Designing a minibinder against an OmpA family protein

The target is an OmpA family protein from Lysobacter, possibly one domain of a longer chain. The binder is a minibinder of 70 residues. Everything here is computed: the structures are models, and an interface score from a structure prediction model, not a laboratory assay, settles each verdict.

Target sequence: MTAVEIKSGHPKGRESLESILGDPKEYFLNALKRDAKIIKNHSHVRFEVLGFTDDMECIDSQCRDLSIRRARLVYDWLISNGVAPASLKPPVGHGSEMPIADNGTDEGREKNRRVEINVSVD
Starting binder sequence: MIFNRSSWRLISEDGDTSFYEDEDNNLIEEIRKYDEDGVEYFIYRRYYLDEDGNIISDSFLGLIRRYPFK

A model of the two together, with the target as the first chain:
């Protein structure tokens, strides 16, 4: 018996961001490293880390949970790479509520499965 | 306050610039940009319009980089 792995084909208990980022992974990892540097150099503002799902990979509360988990993975990665917690707002999951592409196509769903790093001024 | 892009209606696209109308009939400008390594991100502005469609003011909304997941 083991508490190391719960189940599913994808061990969610402890996973690296690199294993679940979309392709090409090197492209997005490099962008994330650049964003970490940008965030560290702009300590006067707080950045948001927002998670999203498509509308087919999950249902109801599962979507919020999955989107929060995605956002937390990016958030934790940023902290581990030198970003101060004060520079980030708490990660937020929006489930499938805010599609940026057509959930009726494979291509659109791929775009909707995402994390956003943003700064907004209000 | 996550700006609610799902409620915006696309008006036009031209190259790297897209315009939307928000739920209050304000004009939203989305511009695709690329950093030094060629990785895209998006800049957003909102333009407030009078009855005749003239811009009376504008504000920076923010910027976004999107990271796809499997």

The site poses a mixed chemical problem. One target strand, running from about R114 to V121, offers its backbone for pairing with a binder strand. Beside it, target helices present a greasy patch of Y27, F28, A31 and L32. Charges of both signs surround these features: R34, R114 and K25 are positive, while D23, D35 and E116 are negative. A binder must therefore pair strands, fill the greasy patch and match charges, all at once.

The starting binder meets the strand with its own last strand, residues 59 to 68, and continues into a short tail, F69 and K70. Its Y67 lies against the greasy patch, its R66 pairs with target E116, and its acids D35, E36 and D37 face target R34. Each mutant below is built on the current lead, which at first is this starting design.

Mutant 1 carries L61I. For the L61I variant, the predicted strength of binding grows, so this edit is carried forward. Residue 61 sits in the binder's last strand, where leucine shares a backbone hydrogen bond with target V121. Isoleucine keeps that bond. Elsewhere, binder D37 gains packing on Y27 and a hydrogen bond to N30, and binder V39 gains packing on F28. The two side chains are equally greasy and equal in size, so the difference probably lies in shape, though the contacts at 61 itself do not show how.

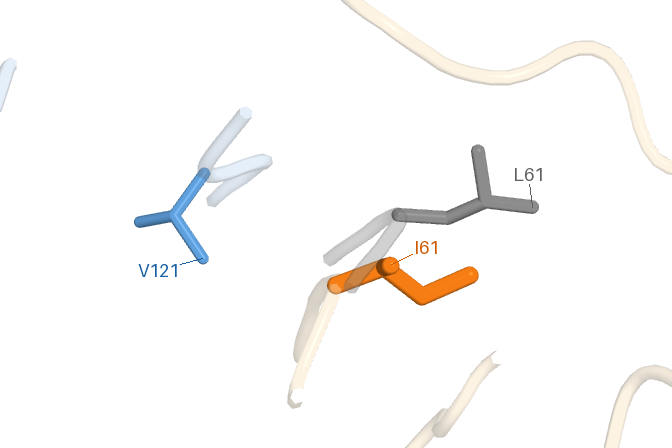
The edit L61I beside target V121, with the old side chain in gray, the new one in orange and the target's residue in blue. In every panel, a dashed line is a polar contact in that particular model; the text counts only contacts that most of the models share.

Mutant 2 carries Y34K, S59P and I61L. Substitution set Y34K, S59P, I61L; predicted standing against the current lead: underperforms it. The lead stays as it was. Neither binder position 34 nor 59 has a steady target contact, before or after. At 61, the backbone hydrogen bond with V121 is gone, and leucine only grazes S120 and V121. Leucine held that bond in the starting design, so its loss may owe something to the neighboring edits; proline, which has no backbone hydrogen to donate, is one candidate in the same strand.

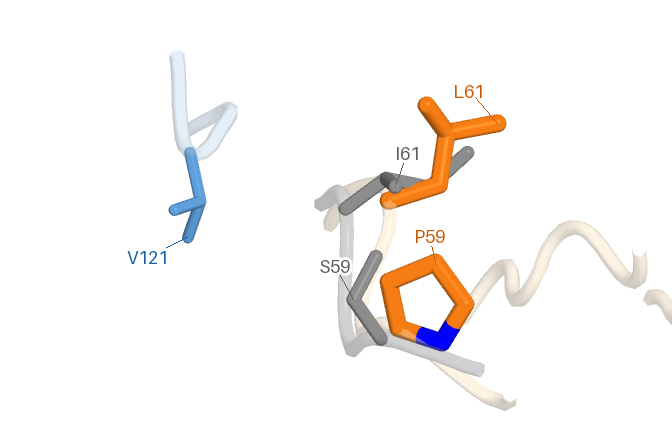
The edits I61L and S59P, drawn with target V121.

Mutant 3 carries I61K, L63I and I64V. This variant is predicted to bind less strongly than the current lead, which is kept. All three positions lie in the last strand, and all three hold their old contacts: K61 keeps its backbone bond with V121, I63 keeps its own with V119, and V64 still packs on E116 and N118. The visible losses are at binder D37, which drops its packing on Y27 and its hydrogen bond to N30. The new contacts, binder N4 on M98 and S6 on P99, evidently do not compensate in the prediction. Nothing here singles out one of the three edits.

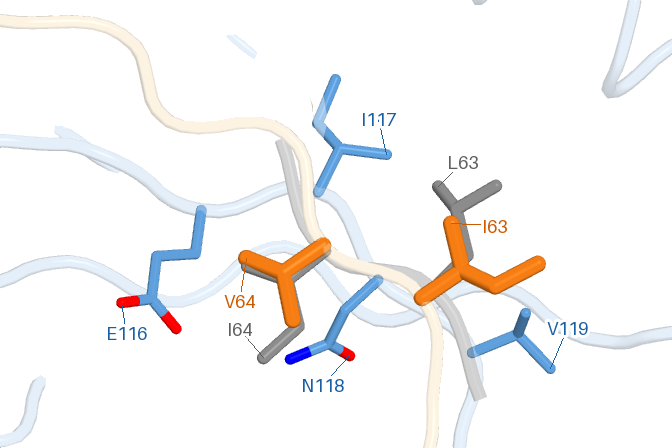
The edits I64V and L63I, drawn with target E116, I117, N118 and V119.

Mutant 4 carries D35L, R66M and P68H. Were the binder to take on these three edits, the expected result would be a large loss of binding, and the lead does not change. Before the edits, binder D35 forms a salt bridge with target R34, R66 forms one with E116 while packing on I100 and R114, and P68 packs on G22 and F28 and shares a backbone bond with G22. Afterward the model cannot place these residues with confidence, so new contacts cannot be read. Two of the edits replace a charged side chain with an uncharged one, and losing both salt bridges is a plausible part of the damage.

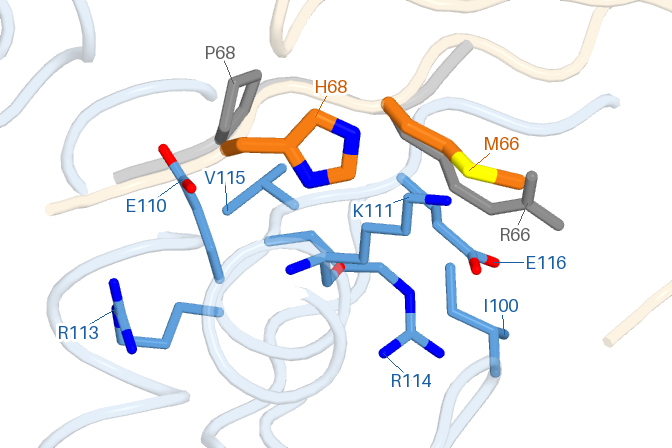
The edits P68H and R66M, drawn with target residues including I100, R113, R114, V115 and E116.

Mutant 5 carries F3V, N4D and I64T. The binder bearing these edits is predicted to stick to the target about as well as the current lead, so the lead stands. In the loop near the binder's start, F3 makes only faint contact with V119 and S120, whereas V3 packs on L50 and F52. N4 has no steady partner, but D4 packs on M98. In the strand, I64 gives up its packing on E116 and N118, and T64 hydrogen-bonds to N118 instead. Perhaps these gains and losses offset one another, with a polar contact standing in for a greasy one at 64.

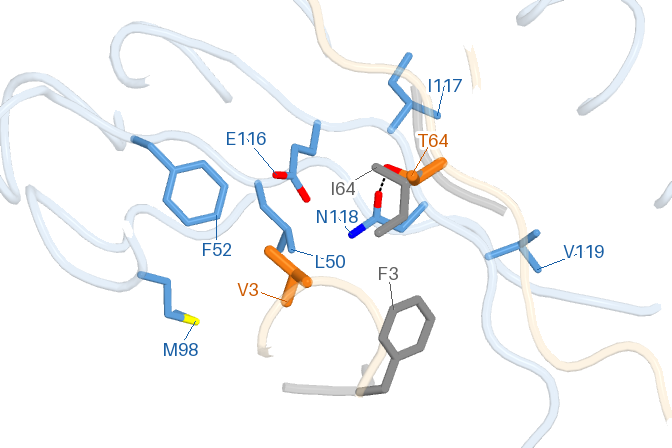
The edits I64T and F3V, drawn with target L50, F52, M98, E116, I117, N118 and V119.

Mutant 6 carries Y44F, L63M and Y67P. For this variant, the predicted strength of binding shrinks, and the lead is retained. Y44 has no steady target contact, and neither does F44. M63 keeps the backbone bond with V119 and adds packing on target D35, I38, I39 and F47. Position 67 changes most. Y67 packs on L21, F28, A31, L32 and I117, and its side chain hydrogen-bonds to target D35 and to the backbone of A31 and L32. P67 keeps only the backbone bond with V115 and some packing there. Proline has neither ring nor hydroxyl to replace what tyrosine supplied, a likely contributor, although the edits came together.

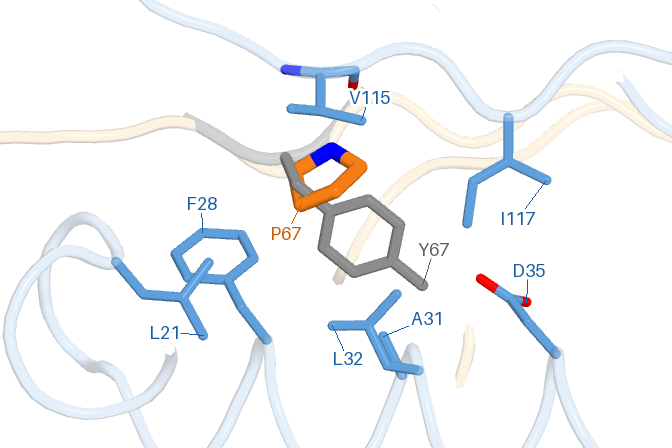
The edit Y67P, drawn with target L21, F28, A31, L32, D35, V115 and I117.

Mutant 7 carries E36L, L63Q and F69I. Substitution set E36L, L63Q, F69I; predicted standing against the current lead: outperforms it. All three edits are carried forward. In a loop, E36 gives up its salt bridge with target R34, and L36 finds no steady partner. In the last strand, Q63 keeps the backbone bond with V119. In the tail, F69 packs on I20, L21, V74, R114, V115 and target R70; the smaller I69 releases L21 and V74, adds packing on R113 and keeps the rest, along with a backbone bond to R113. Binder I2 also gains packing on N118, and R65 gains a backbone hydrogen bond to N118. The gain belongs to the set, and the contacts do not say which edit drives it.

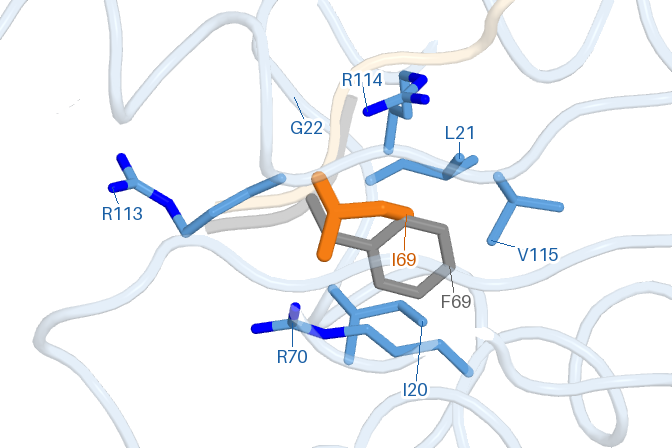
The edit F69I, drawn with target I20, L21, G22, R70, R113, R114 and V115.

Mutant 8 carries K70R. The K70R variant is predicted to bind about as strongly as the current lead, which is kept. K70 is the binder's final residue. It shares a backbone bond with I20, packs on I20 and L21, and forms a salt bridge with D23, though K25 is a like charge nearby. R70 keeps the backbone bond and the salt bridge, packs on S19 and I20, and adds side-chain hydrogen bonds to the backbone of S19 and L21. The positive charge is the same in both, which may be why the extra bonds change so little.

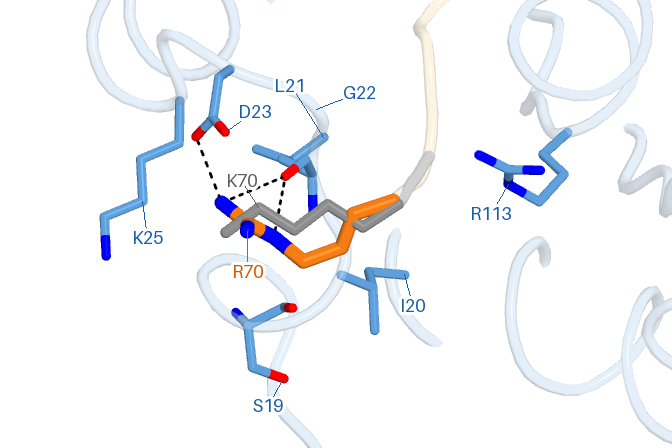
The edit K70R, drawn with target S19, I20, L21, G22, D23, K25 and R113.

Mutant 9 carries L36E. Were the binder to take on L36E, the expected result would be essentially no change in binding, and the lead keeps its leucine. L36 touches nothing steadily. E36 packs on target R34 and forms a salt bridge with it. A new ion pair sounds valuable, but binder D35 and D37 already engage that same arginine, so a third acid may be redundant.

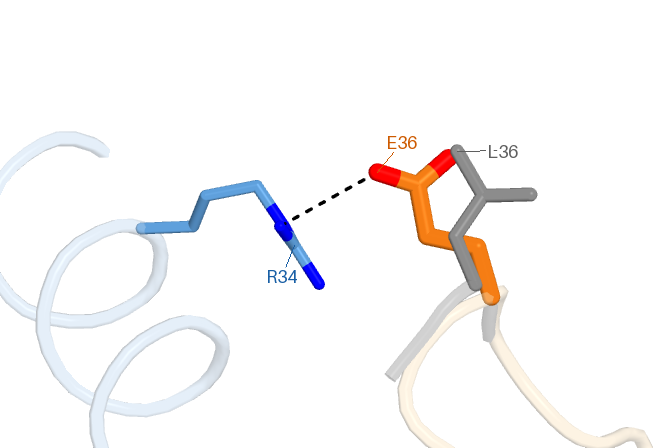
The edit L36E, drawn with target R34.

Mutant 10 carries Q63L, Y67L and K70R. The binder bearing these edits is predicted to stick to the target far worse than the current lead, which stays. L63 keeps the backbone bond with V119. L67 packs on F28, L32 and V74 and keeps the backbone bond with V115, but it loses contact with A31 and I117 and all of tyrosine's side-chain hydrogen bonds. R70 no longer reaches D23, and binder I2 loses N118 and V119. Leucine is greasy but cannot hydrogen-bond through its side chain, which probably matters in this pocket. K70R alone is predicted to be neutral, so the trouble more likely involves the other two edits or the combination.

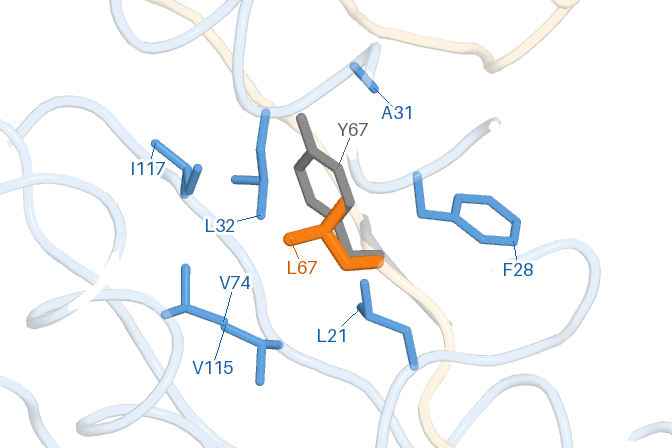
The edit Y67L, drawn with target L21, F28, A31, L32, V74, V115 and I117.

Mutant 11 carries I2Y, I61M and K70T. For this variant, the predicted strength of binding shrinks, and the lead is unchanged. In the opening loop, I2 packs on N118, V119 and S120, whereas Y2 turns to L50, F52 and M98. M61 keeps the backbone bond with V121 but loses packing on D122. T70 keeps the backbone bond with I20, adds a side-chain bond to that residue's backbone and packs on G22, yet the salt bridge with D23 is gone. Threonine carries no charge, so that loss is one plausible cause among three edits.

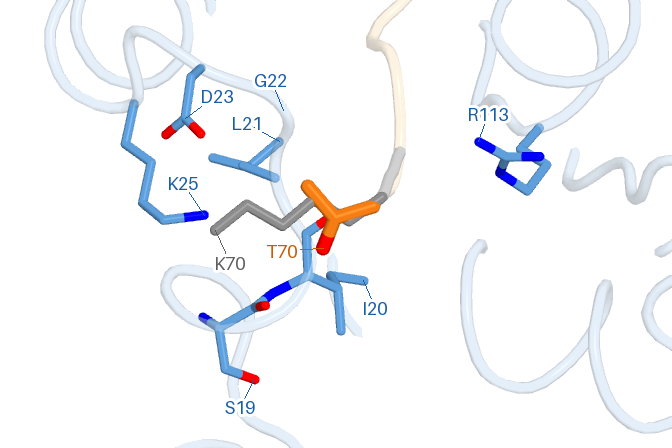
The edit K70T, drawn with target S19, I20, L21, G22, D23, K25 and R113.

Mutant 12 carries Q63L. Substitution set Q63L; predicted standing against the current lead: underperforms it. Glutamine stays. This single edit isolates position 63, yet both residues show the same contact there, a backbone bond with V119. Elsewhere, binder D37 trades packing on A31 for a hydrogen bond to N30, and R65 loses its backbone bond to N118. The polar side chain may suit this position better, but the contacts at 63 do not explain why.

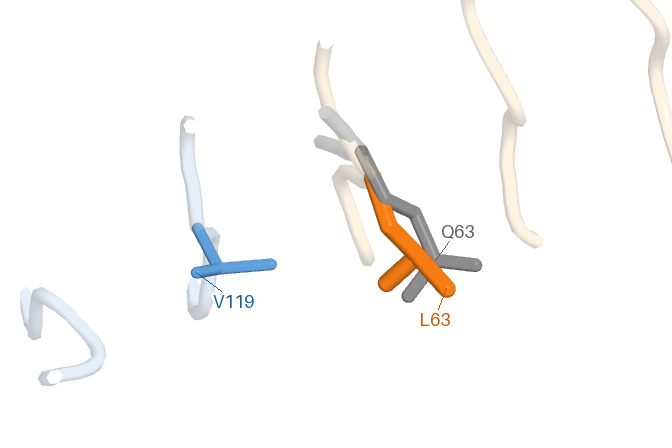
The edit Q63L, drawn with target V119.

Mutant 13 carries I2Y, I61S and Y67I. This variant is predicted to bind far less strongly than the current lead, which remains in place. The lead's I2 packs on N118, V119 and S120, its I61 pairs with V121 and packs on D122, and its Y67 fills the greasy patch while hydrogen-bonding to D35, A31 and L32. None of the three replacements is placed confidently. Isoleucine at 67 is greasy but has no hydroxyl, a plausible part of the loss that this trio cannot isolate.

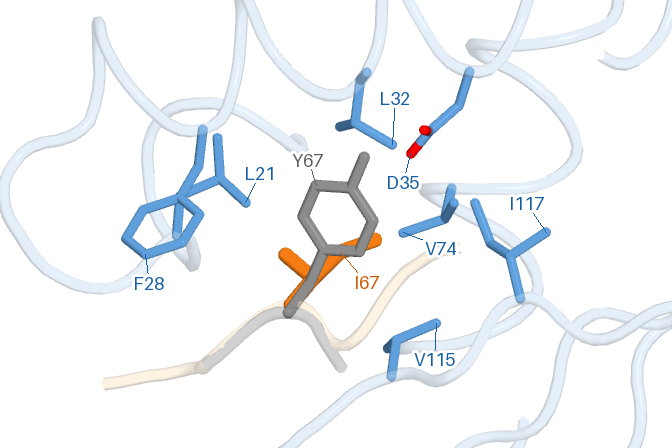
The edit Y67I, drawn with target L21, F28, L32, D35, V74, V115 and I117.

Mutant 14 carries R66F. Were the binder to take on R66F, the expected result would be a loss of binding, so arginine is kept. R66 sits in the last strand, packing on I100, R114 and E116 and forming a salt bridge with E116, despite the like charge of R114 nearby. F66 packs on the same three residues but cannot form the salt bridge. With the packing preserved, the missing charge is the likeliest reason, though R65 also loses its backbone bond to N118.

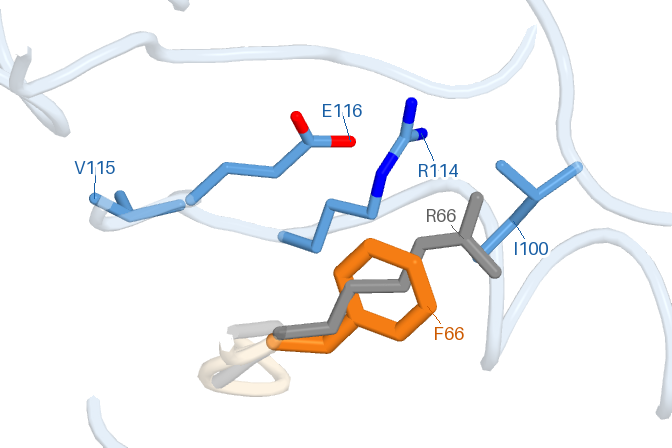
The edit R66F, drawn with target I100, R114, V115 and E116.

Mutant 15 carries F60W, I61E and Y67F. The binder bearing these edits is predicted to stick to the target far worse than the current lead, which holds. Before the edits, F60 packs on V121, I61 pairs with V121 and packs on D122, and Y67 makes its usual packing and hydrogen bonds. Afterward no residue of the three has a trustworthy position. Phenylalanine keeps tyrosine's ring but not its hydroxyl, so lost hydrogen bonds may contribute; the other two edits could matter as much.

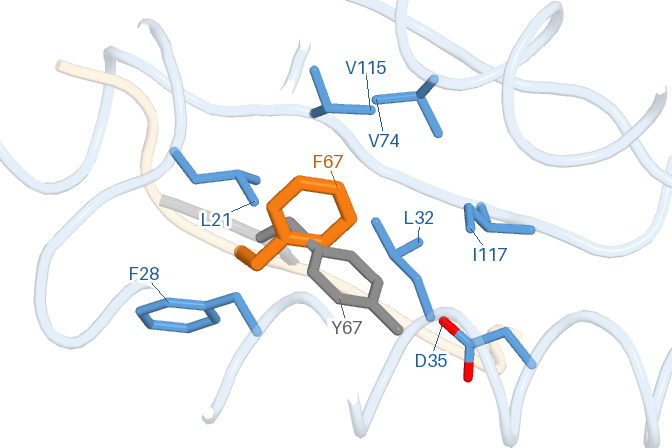
The edit Y67F, drawn with target L21, F28, L32, D35, V74, V115 and I117.

Mutant 16 carries D37I, F60Y and R66H. For this variant, the predicted strength of binding shrinks greatly, and the lead is kept. D37, in a loop, packs on Y27 and A31 and forms a salt bridge with target R34; I37 packs only on N30. Y60 still packs on V121, as F60 did. H66 holds I100 and E116 but loses R114 and the salt bridge with E116. Two ion pairs vanish together, which probably hurts, although binder I2 also loses N118 and V119.

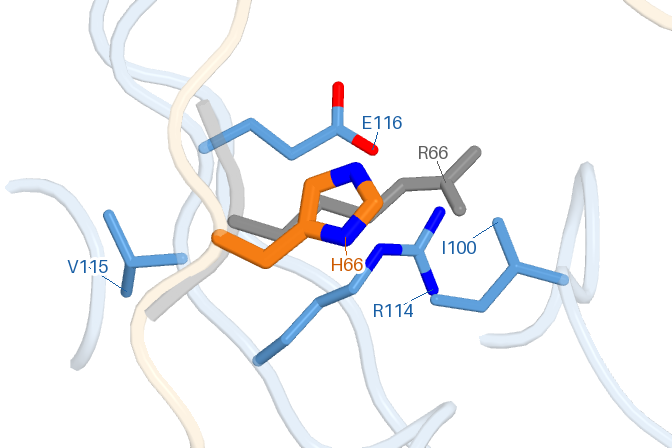
The edit R66H, drawn with target I100, R114, V115 and E116.

The best design overall is mutant 7, which differs from the start by L61I, E36L, L63Q and F69I. It is predicted to bind far better than the starting design, and its modelled interface is confident.

Final binder sequence: MIFNRSSWRLISEDGDTSFYEDEDNNLIEEIRKYDLDGVEYFIYRRYYLDEDGNIISDSFIGQIRRYPIK

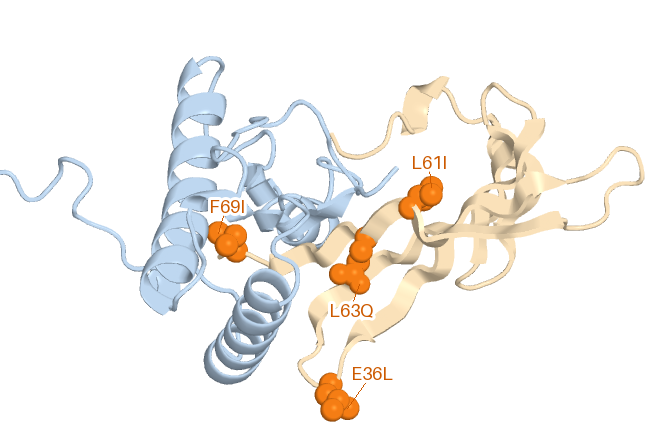
The whole final complex, with the target in pale blue, the binder in pale orange and the side chains that differ from the start as orange spheres.

What does this target want from a binder? The predictions favor, first, a strand that pairs with the target's own from V115 to V121. Within it, isoleucine at 61 is favored over leucine, and glutamine at 63 over leucine; each preference rests on a single edit, and neither is explained by local contacts. Lysine, methionine, serine and glutamate at 61 appear only in weaker combinations, so they are doubtful rather than excluded.

Position 67 appears to want tyrosine, a side chain that is both aromatic and able to hydrogen-bond. Proline, leucine, isoleucine and phenylalanine all accompany predicted losses, but always beside other edits. Position 66 favors arginine for target E116: phenylalanine alone is predicted to weaken binding, and methionine and histidine appear only in much weaker sets.

Around target R34, keeping the acids at 35 and 37 looks prudent, while 36 seems free to be leucine or glutamate. At the tail, a positive residue at 70 suits D23, with lysine and arginine about equal. Isoleucine at 69 comes with the best set but is never tested alone. The main things to avoid are giving up the charge at 66 and treating the pocket at 67 as merely greasy.